Substitutions in an antibody Fv modelled against a bacterial MoaD/ThiS family protein

The starting design is an antibody Fv set against a bacterial MoaD/ThiS family protein. All structures and outcomes here come from a structural model and remain plausible but untested predictions.

Target: MVTVKIIFRGELTRWAGRREVEAELPTGSTIQALGKKLALLCGDSFAKHALTKAGSFQPHVAVFADGVHIGRLNGTQTVLTDGKVELMLLPTYEGG

Starting design: VH: QVQLVQSGAEVKKPGASVKVSCKASGYTFTSNGMHWVRQAPGQGLEWMGEINPLTGETNYNEKFNTRVTMTRDTSTSTVYMELSSLRSEDTAVYYCVLPIGSKGRHPSTYWGQGTTVTVSS VL: DIQLTQSPSFLSASVGDRVTITCSASTSIEVLEWYQQKPGKAPKLLIYTTDKLASGVPSRFSGSGSGTEFTLTISSLQPEDFATYYCHQDLHFPLTFGQGTKLEIK

Predicted starting complex, target first:
Amino acid sequence: MVTVKIIFRGELTRWAGRREVEAELPTGSTIQALGKKLALLCGDSFAKHALTKAGSFQPHVAVFADGVHIGRLNGTQTVLTDGKVELMLLPTYEGG
Amino acid sequence: QVQLVQSGAEVKKPGASVKVSCKASGYTFTSNGMHWVRQAPGQGLEWMGEINPLTGETNYNEKFNTRVTMTRDTSTSTVYMELSSLRSEDTAVYYCVLPIGSKGRHPSTYWGQGTTVTVSS
Amino acid sequence: DIQLTQSPSFLSASVGDRVTITCSASTSIEVLEWYQQKPGKAPKLLIYTTDKLASGVPSRFSGSGSGTEFTLTISSLQPEDFATYYCHQDLHFPLTFGQGTKLEIK
Repeated sequence: MVTVKIIFRGELTRWAGRREVEAELPTGSTIQALGKKLALLCGDSFAKHALTKAGSFQPHVAVFADGVHIGRLNGTQTVLTDGKVELMLLPTYEGG
Repeated sequence: QVQLVQSGAEVKKPGASVKVSCKASGYTFTSNGMHWVRQAPGQGLEWMGEINPLTGETNYNEKFNTRVTMTRDTSTSTVYMELSSLRSEDTAVYYCVLPIGSKGRHPSTYWGQGTTVTVSS
Repeated sequence: DIQLTQSPSFLSASVGDRVTITCSASTSIEVLEWYQQKPGKAPKLLIYTTDKLASGVPSRFSGSGSGTEFTLTISSLQPEDFATYYCHQDLHFPLTFGQGTKLEIK
């Protein structure tokens, strides 16, 4: 199992109803799998604003894995490795 | 231990091409994007582009888009950067760069040792 | 493209001084990184996501800022801090660096 600590920033904090949450996922899970887990943990307000119907993160949600933007890794296919991972989620400015 | 080992220095004439290799080890090669950054003598850092080694998808700085090609070979865990139509202003040190969301709380960014490319007539 | 402009481009200071370097972005950005580069070496990450220290970085380094204005501060300059410093944004394509700030010790 990998322990994932999720830190929300900006409007995501309001939609999630909290500043942070922890989740457990199987070792080898991807960022894609996390979206579905967060829908269960954070409820409909978060899911409506931050996720697609398929459970993927919306384009305006930037995801940083241990401080590195996942676009610099493998995007949503980025693998969550053993142990502990810290994710930061924040809304992006449009057009950036 | 994560290591990025680049090919050796190159001396080229204007109009030629150069292909720099970067062999990666110490992590799952397809789990992280690879970037190329260059630095001309006495100058700042310039991002050239990135490759997703899982898909082979690339994203180039438009400044180089017609002249740069990035590829990878998953069987050898190696990425390549090829720059064509070389000019004297392409003289620089070329780095492959691996941003890793490291295990634990602090990211590590790994840089190859650099490959000096000299373009002179 | 998001242009990052550092100020000052050159800075001379004494050991023990408090040093501040600024990075101005041409449009608002969400986070910023800082790198340190010593002559003949590859850059080293100092600060990620605006205000967090990278592995092994001394606590005299700090980062702050938001929107278009970001700062790197060294609270008490040490001889080993003689280097060139770059800001970097890694969220919006093309990825860009500031032009650099060369810090010299008096």

Numbering is sequential along each chain. The Fv surrounds Arg72 in a short target helix, where heavy-chain Glu50 forms a salt bridge and light-chain CDR-L3 packs. Heavy-chain CDR-H1 hydrogen-bonds along this helix, and CDR-H3 meets the target's Asp66–His69 loop. The light chain also covers target strand residues Phe64, Met88 and Leu90 and reaches Tyr93. Each round is compared with the parent sequence, the best design up to that point.

1. Heavy-chain p.Thr30Glu and light-chain p.Leu91Lys replace a threonine whose backbone bonds to target Asn74 and a leucine resting against target His69. Predicted binding is far weaker. No reliable pose emerges; lysine may suit the partly hydrophobic surroundings poorly, although either substitution could be responsible.

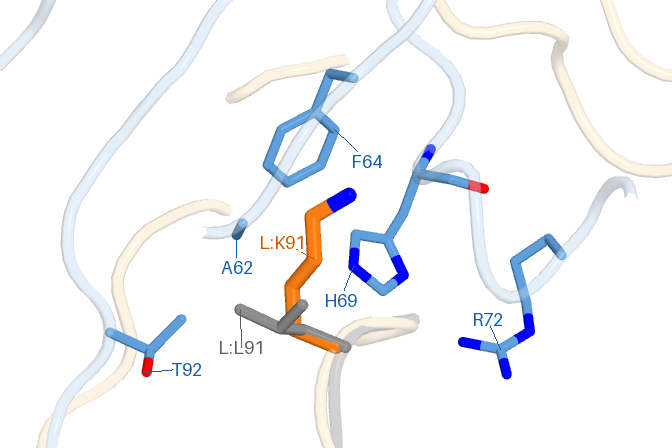
Light-chain p.Leu91Lys, overlaid on the earlier pose near target Phe64, His69 and Arg72, with the old side chain gray, the new orange and the target blue. These views use one predicted model apiece and draw its polar contacts as dashes; the discussion ignores those that don't recur across predictions.

2. The same positions, facing target Asn74 and His69, receive heavy-chain p.Thr30Pro and light-chain p.Leu91Phe. This variant ranks far worse. Its placement is uncertain, but proline could distort CDR-H1, or the ring could crowd the leucine's site.

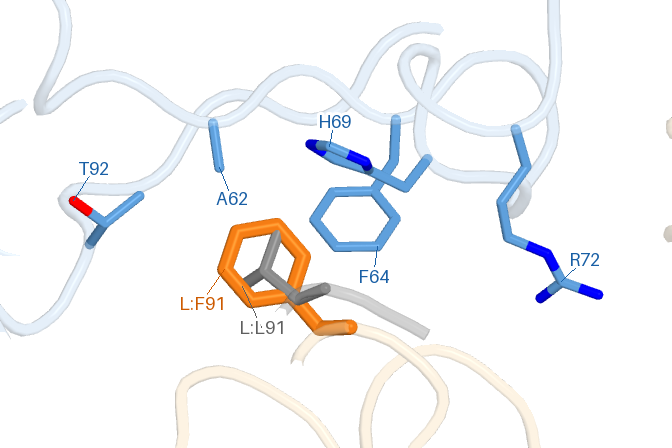
Light-chain p.Leu91Phe near target Phe64, His69 and Arg72.

3. Heavy-chain p.Pro107Ser joins light-chain p.Tyr48Ile and p.Asp90Glu, at residues that contact target Asp66, Gly67 and Arg72, respectively. The combination is inferior by the score. Without a dependable pose, the cause stays unresolved.

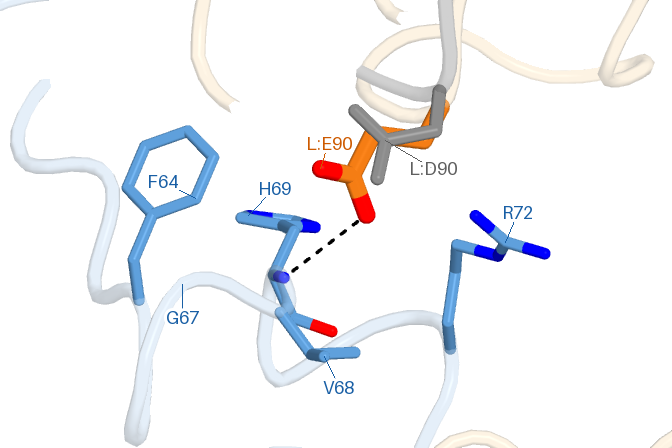
Light-chain p.Asp90Glu near target Phe64, His69 and Arg72.

4. Heavy-chain p.Gly104Tyr alters a glycine grazing target Asp66 and Lys84, and light-chain p.Leu95Trp a leucine against target Arg72. The pair is predicted to be severely damaging. The model finds no convincing arrangement, perhaps because there is too little room for one or both rings.

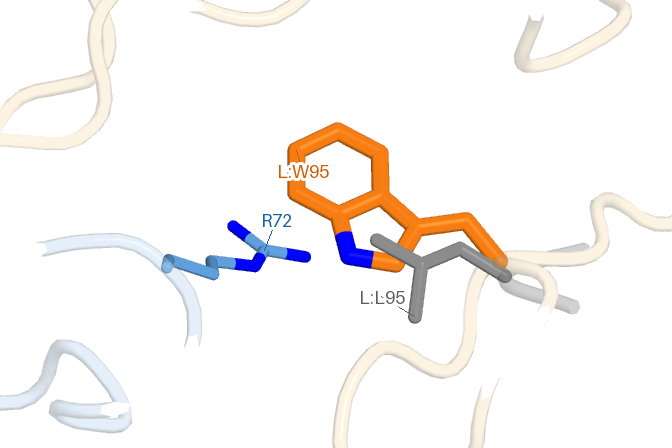
Light-chain p.Leu95Trp beside target Arg72.

5. Heavy-chain p.Asn32Ser removes a side chain lying against target Leu73, while heavy-chain p.Gly33Lys changes a glycine sharing backbone hydrogen bonds with target Arg72 and Leu73. The variant is expected to be a stronger binder and becomes the parent sequence. Ser32 makes only faint contact. Lys33 keeps the Arg72 backbone bond, packs along Gly71 and Arg72, and bonds to the Gly71 backbone. This fuller engagement of the helix may help, but neither substitution is tested alone.

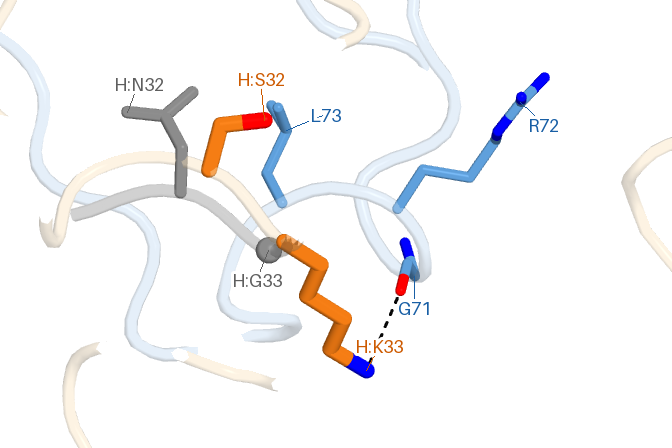
Heavy-chain p.Gly33Lys and p.Asn32Ser beside target Gly71, Arg72 and Leu73.

6. Heavy-chain p.Lys33Gly takes away the side chain on target Gly71 and Arg72, and light-chain p.Phe93Leu replaces a residue now without steady contact. The ranking barely moves, so the parent sequence stays. Gly33 retains the Arg72 backbone bond, Leu93 brushes Arg72, and heavy-chain Pro99 regains packing on target Val68. The lysine therefore appears dispensable in this setting.

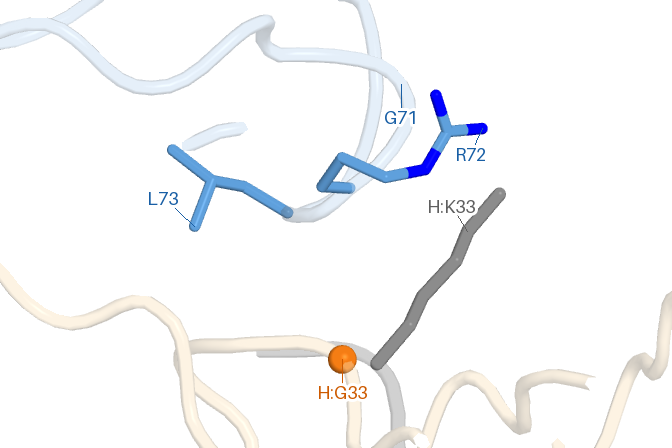
Heavy-chain p.Lys33Gly beside target Gly71, Arg72 and Leu73.

7. Light-chain p.Glu30Ile replaces a glutamate that lies across target Leu90, Thr92 and Tyr93 and bonds to the Tyr93 backbone. It comes with light-chain p.Leu91Trp, at the leucine touching target Phe64 and His69. Predicted binding is weaker. Trp91 spreads onto target Ala62 and Thr92, but Ile30 cannot make the hydrogen bond, and light-chain Ser28 also leaves Tyr93. Added packing apparently fails to repay that loss.

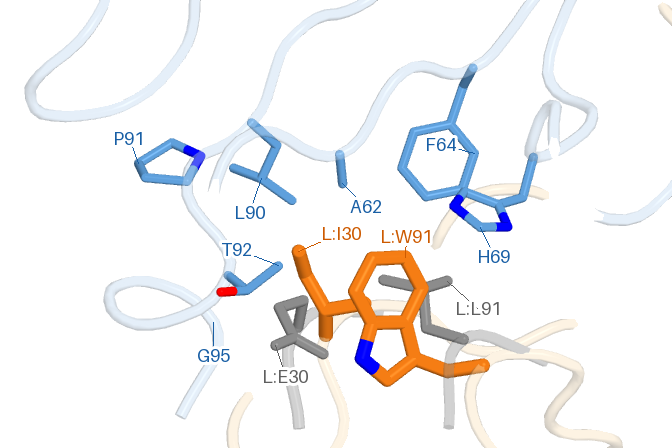
Light-chain p.Glu30Ile and p.Leu91Trp near target Phe64, His69, Leu90 and Thr92.

8. Heavy-chain p.Ser32Arg and p.Leu54Met change residues that skim the target helix, at Arg72 and Leu73 and at Asn74, respectively. Both are predicted to be tolerated, without gain, and neither is kept. Arg32 settles on Leu73 and Met54 on Asn74, but packing lost elsewhere may cancel any benefit.

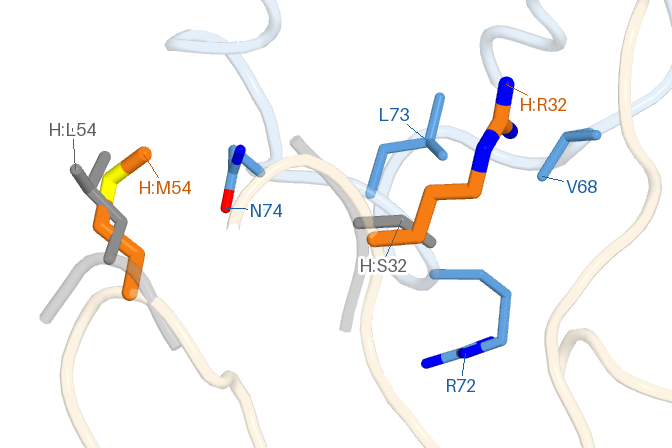
Heavy-chain p.Ser32Arg and p.Leu54Met near target Arg72, Leu73 and Asn74.

9. Heavy-chain p.Lys33Trp and p.His35Trp accompany light-chain p.Thr49Val. The lysine engages target Gly71 and Arg72, the histidine just reaches Arg72, and the threonine sits on target Phe64 and Met88. The result is greatly inferior by the score. No trustworthy pose is obtained; paired tryptophans plausibly overfill the space around Arg72.

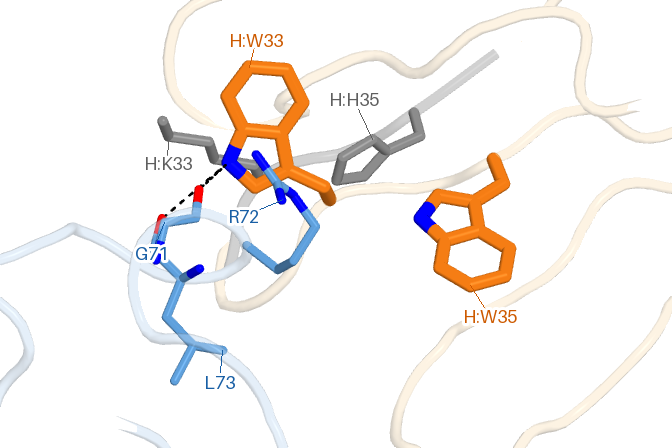
Heavy-chain p.Lys33Trp and p.His35Trp beside target Gly71, Arg72 and Leu73.

10. Heavy-chain p.Ser31Arg and p.Ser102Lys are combined with light-chain p.Tyr48Phe. The old residues respectively bond through the backbone to target Asn74, graze Asp66 and cover Gly67. Predicted binding is essentially unchanged, and the parent sequence stands. Arg31 trades the bond for contact with target Val79, and Lys102 remains peripheral. Phe48 still covers Gly67, suggesting that the hydroxyl is unnecessary.

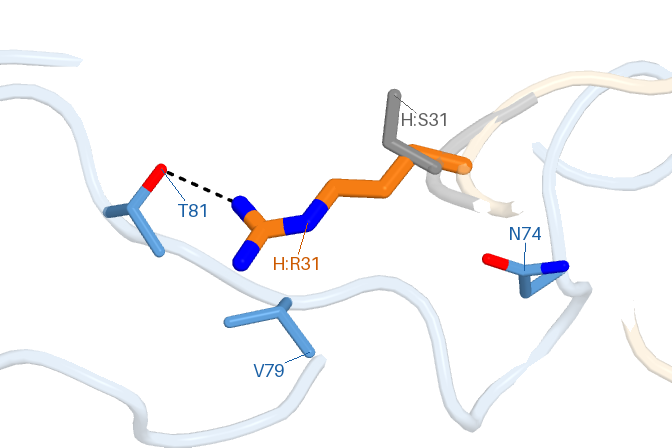
Heavy-chain p.Ser31Arg near target Asn74, Val79 and Thr81.

11. Heavy-chain p.Asn52Phe, at a residue lightly touching target Asn74, joins light-chain p.Tyr48Gly and p.Leu91Phe, at residues on target Gly67 and on Phe64 and His69. The variant ranks worse. Both phenylalanines add packing, and light-chain Lys52 gains a salt bridge to target Glu86. However, Gly48 leaves Gly67 uncovered and heavy-chain Thr30 loses its Asn74 bond, which may outweigh those gains.

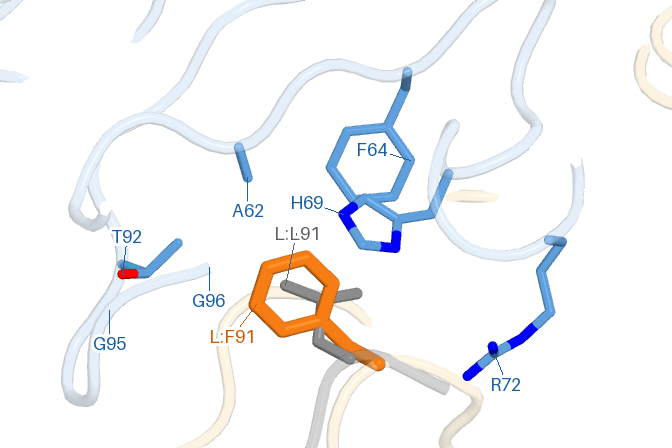
Light-chain p.Leu91Phe near target Ala62, Phe64, His69 and Thr92.

12. Heavy-chain p.Lys103Gly removes a side chain against target Gly83 and Lys84, and light-chain p.Ser28Ile enlarges one against target Tyr93. The pair is predicted to be neutral and is set aside. Gly103 forms a backbone bond to target Asp66, while Ile28 preserves the Tyr93 contact, so both positions seem permissive.

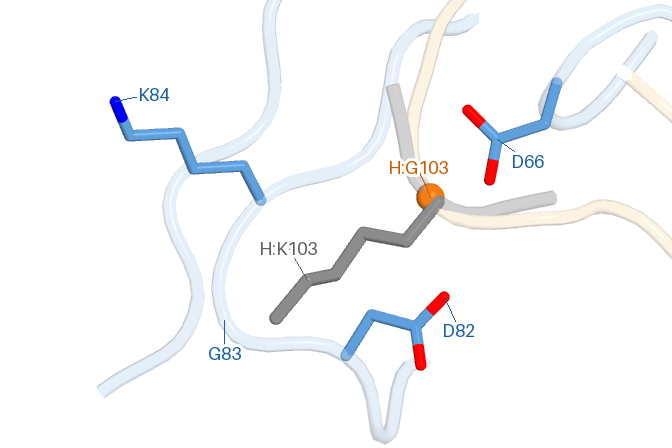
Heavy-chain p.Lys103Gly near target Asp66, Gly83 and Lys84.

13. Heavy-chain p.Arg105Gly, p.Pro107Lys and p.Thr109Val all fall in CDR-H3. The arginine scarcely meets target Asp66, the proline rests on target Gly67, and the threonine has no steady contact. Predicted binding is much stronger, and this becomes the parent sequence. Lys107 forms a backbone-to-backbone hydrogen bond with Asp66 and packs along Gly67 and Val68, whereas Gly105 and Val109 add no contact. Removing proline frees a backbone amide and glycine adds flexibility, which may together let the loop fit more closely.

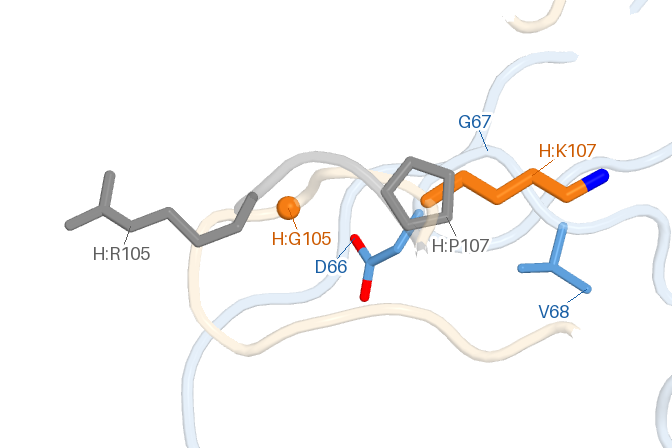
Heavy-chain p.Pro107Lys and p.Arg105Gly near target Asp66, Gly67 and Val68.

14. Heavy-chain p.Gly105Ala changes the glycine near target Asp66. Light-chain p.Val31Thr and p.Asp90Val replace a valine on target Phe64 and an aspartate whose backbone bonds to target Arg72. A weaker binder is expected. All three new residues touch the target only lightly, and the lost Phe64 packing and Arg72 bond are likely contributors.

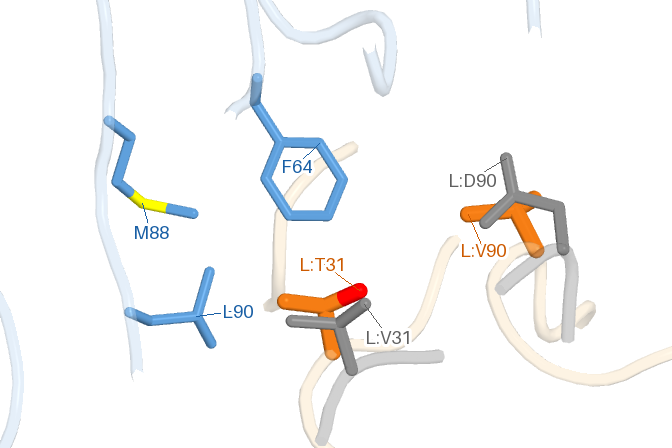
Light-chain p.Val31Thr and p.Asp90Val with target Phe64, Met88 and Leu90.

15. Heavy-chain p.Gly105His and p.Lys107Thr alter the residues near target Asp66 and along Asp66–Val68, while light-chain p.Leu91Trp replaces the leucine on target Phe64 and His69. The design ranks far worse. Its pose is unreliable, though a disturbed CDR-H3 and crowding at position 91 are both possible causes.

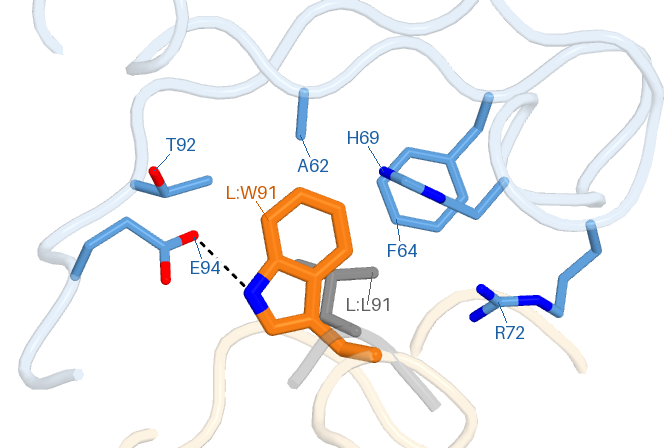
Light-chain p.Leu91Trp near target Phe64, His69 and Arg72.

16. Heavy-chain p.Asn52Arg replaces an asparagine now hydrogen-bonded to target Asn74, and heavy-chain p.His106Gln a histidine at the edge of target Asp66. The variant is level by the score and is not adopted. Arg52 keeps the Asn74 bond and adds one to the Leu73 backbone, possibly offset by heavy-chain Lys33 losing its packing on Gly71. Gln106 stays marginal.

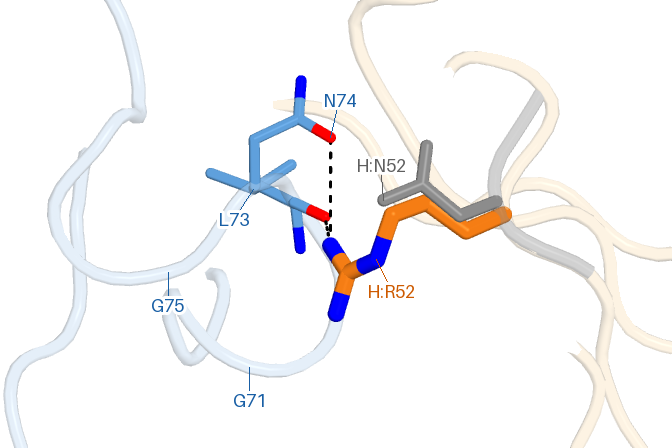
Heavy-chain p.Asn52Arg beside target Leu73 and Asn74.

17. Heavy-chain p.Met34Ile and p.Gly104Asp affect residues with no steady hold on the target. Predicted binding stays much the same, as does the parent sequence. Neither replacement gains a contact, which probably explains the indifference.

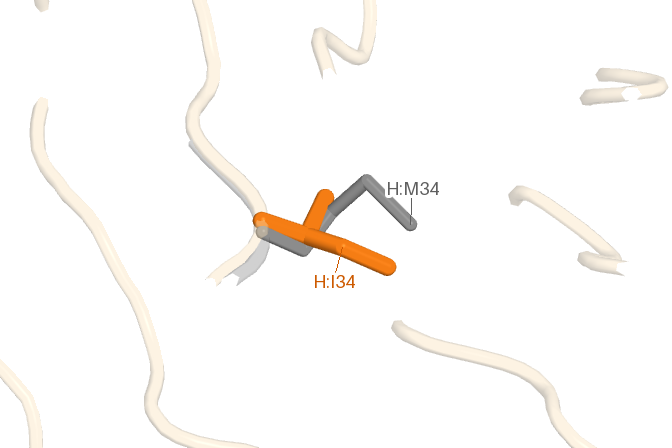
Heavy-chain p.Met34Ile, with no target residue close enough to be drawn.

18. Heavy-chain p.Lys33Tyr replaces the lysine that engages target Gly71 and Arg72 but holds its positive charge near that arginine. Heavy-chain p.Ser102Thr and light-chain p.Leu95Val change residues brushing target Asp66 and Arg72. The set is predicted to be tolerated, without advantage, and is not retained. Tyr33 keeps the Arg72 backbone bond and packing, while Thr102 and Val95 remain peripheral. Relief of charge repulsion and a new bond from heavy-chain Ser32 to the Arg72 backbone may balance the bonds lost to Gly71, Asn74 and Asp66.

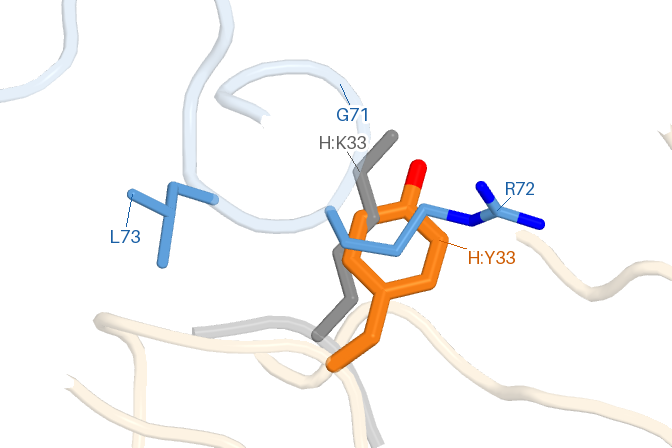
Heavy-chain p.Lys33Tyr beside target Gly71, Arg72 and Leu73.

The best design is that of round 13, carrying heavy-chain p.Asn32Ser, p.Gly33Lys, p.Arg105Gly, p.Pro107Lys and p.Thr109Val with the original light chain. It ranks far better than the starting design, and its interface is predicted with moderate confidence.

Final design: VH: QVQLVQSGAEVKKPGASVKVSCKASGYTFTSSKMHWVRQAPGQGLEWMGEINPLTGETNYNEKFNTRVTMTRDTSTSTVYMELSSLRSEDTAVYYCVLPIGSKGGHKSVYWGQGTTVTVSS VL: DIQLTQSPSFLSASVGDRVTITCSASTSIEVLEWYQQKPGKAPKLLIYTTDKLASGVPSRFSGSGSGTEFTLTISSLQPEDFATYYCHQDLHFPLTFGQGTKLEIK

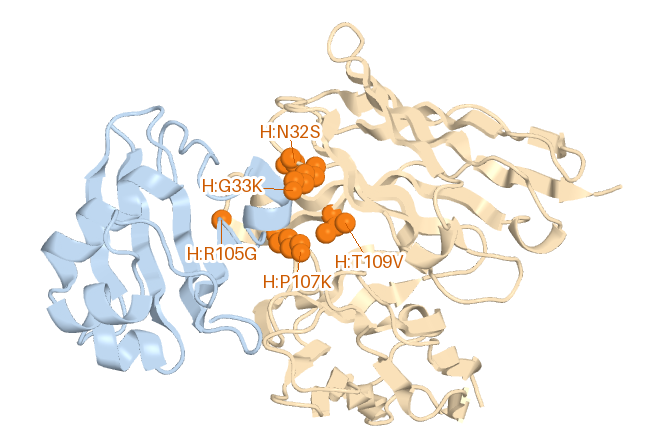
The whole final complex, with the target pale blue, the binder pale orange and side chains differing from the start as orange spheres.

The predictions favor a binder that pairs target Arg72 with an acid, heavy-chain Glu50, and hydrogen-bonds to the helix through heavy-chain positions 30, 33 and 52. Position 33 accepts glycine, lysine or tyrosine, each preserving the Arg72 backbone bond. Against the target's Asp66–Val68 loop, they favor heavy-chain Gly105 with Lys107, introduced alongside Val109, and an aromatic ring at light-chain position 48.

On the light chain, the favored pattern also includes compact side chains against target Phe64 (Val31, Thr49 and Leu91), Glu30 bonding to the Tyr93 backbone, Asp90 beside Arg72 and His92 bonding to target Glu94. The predictions argue against tryptophans crowded around Arg72, aromatic or charged replacements for light-chain Leu91, and exchanging the Tyr93 hydrogen bond for hydrophobic bulk, although each caution rests on substitutions made in combination.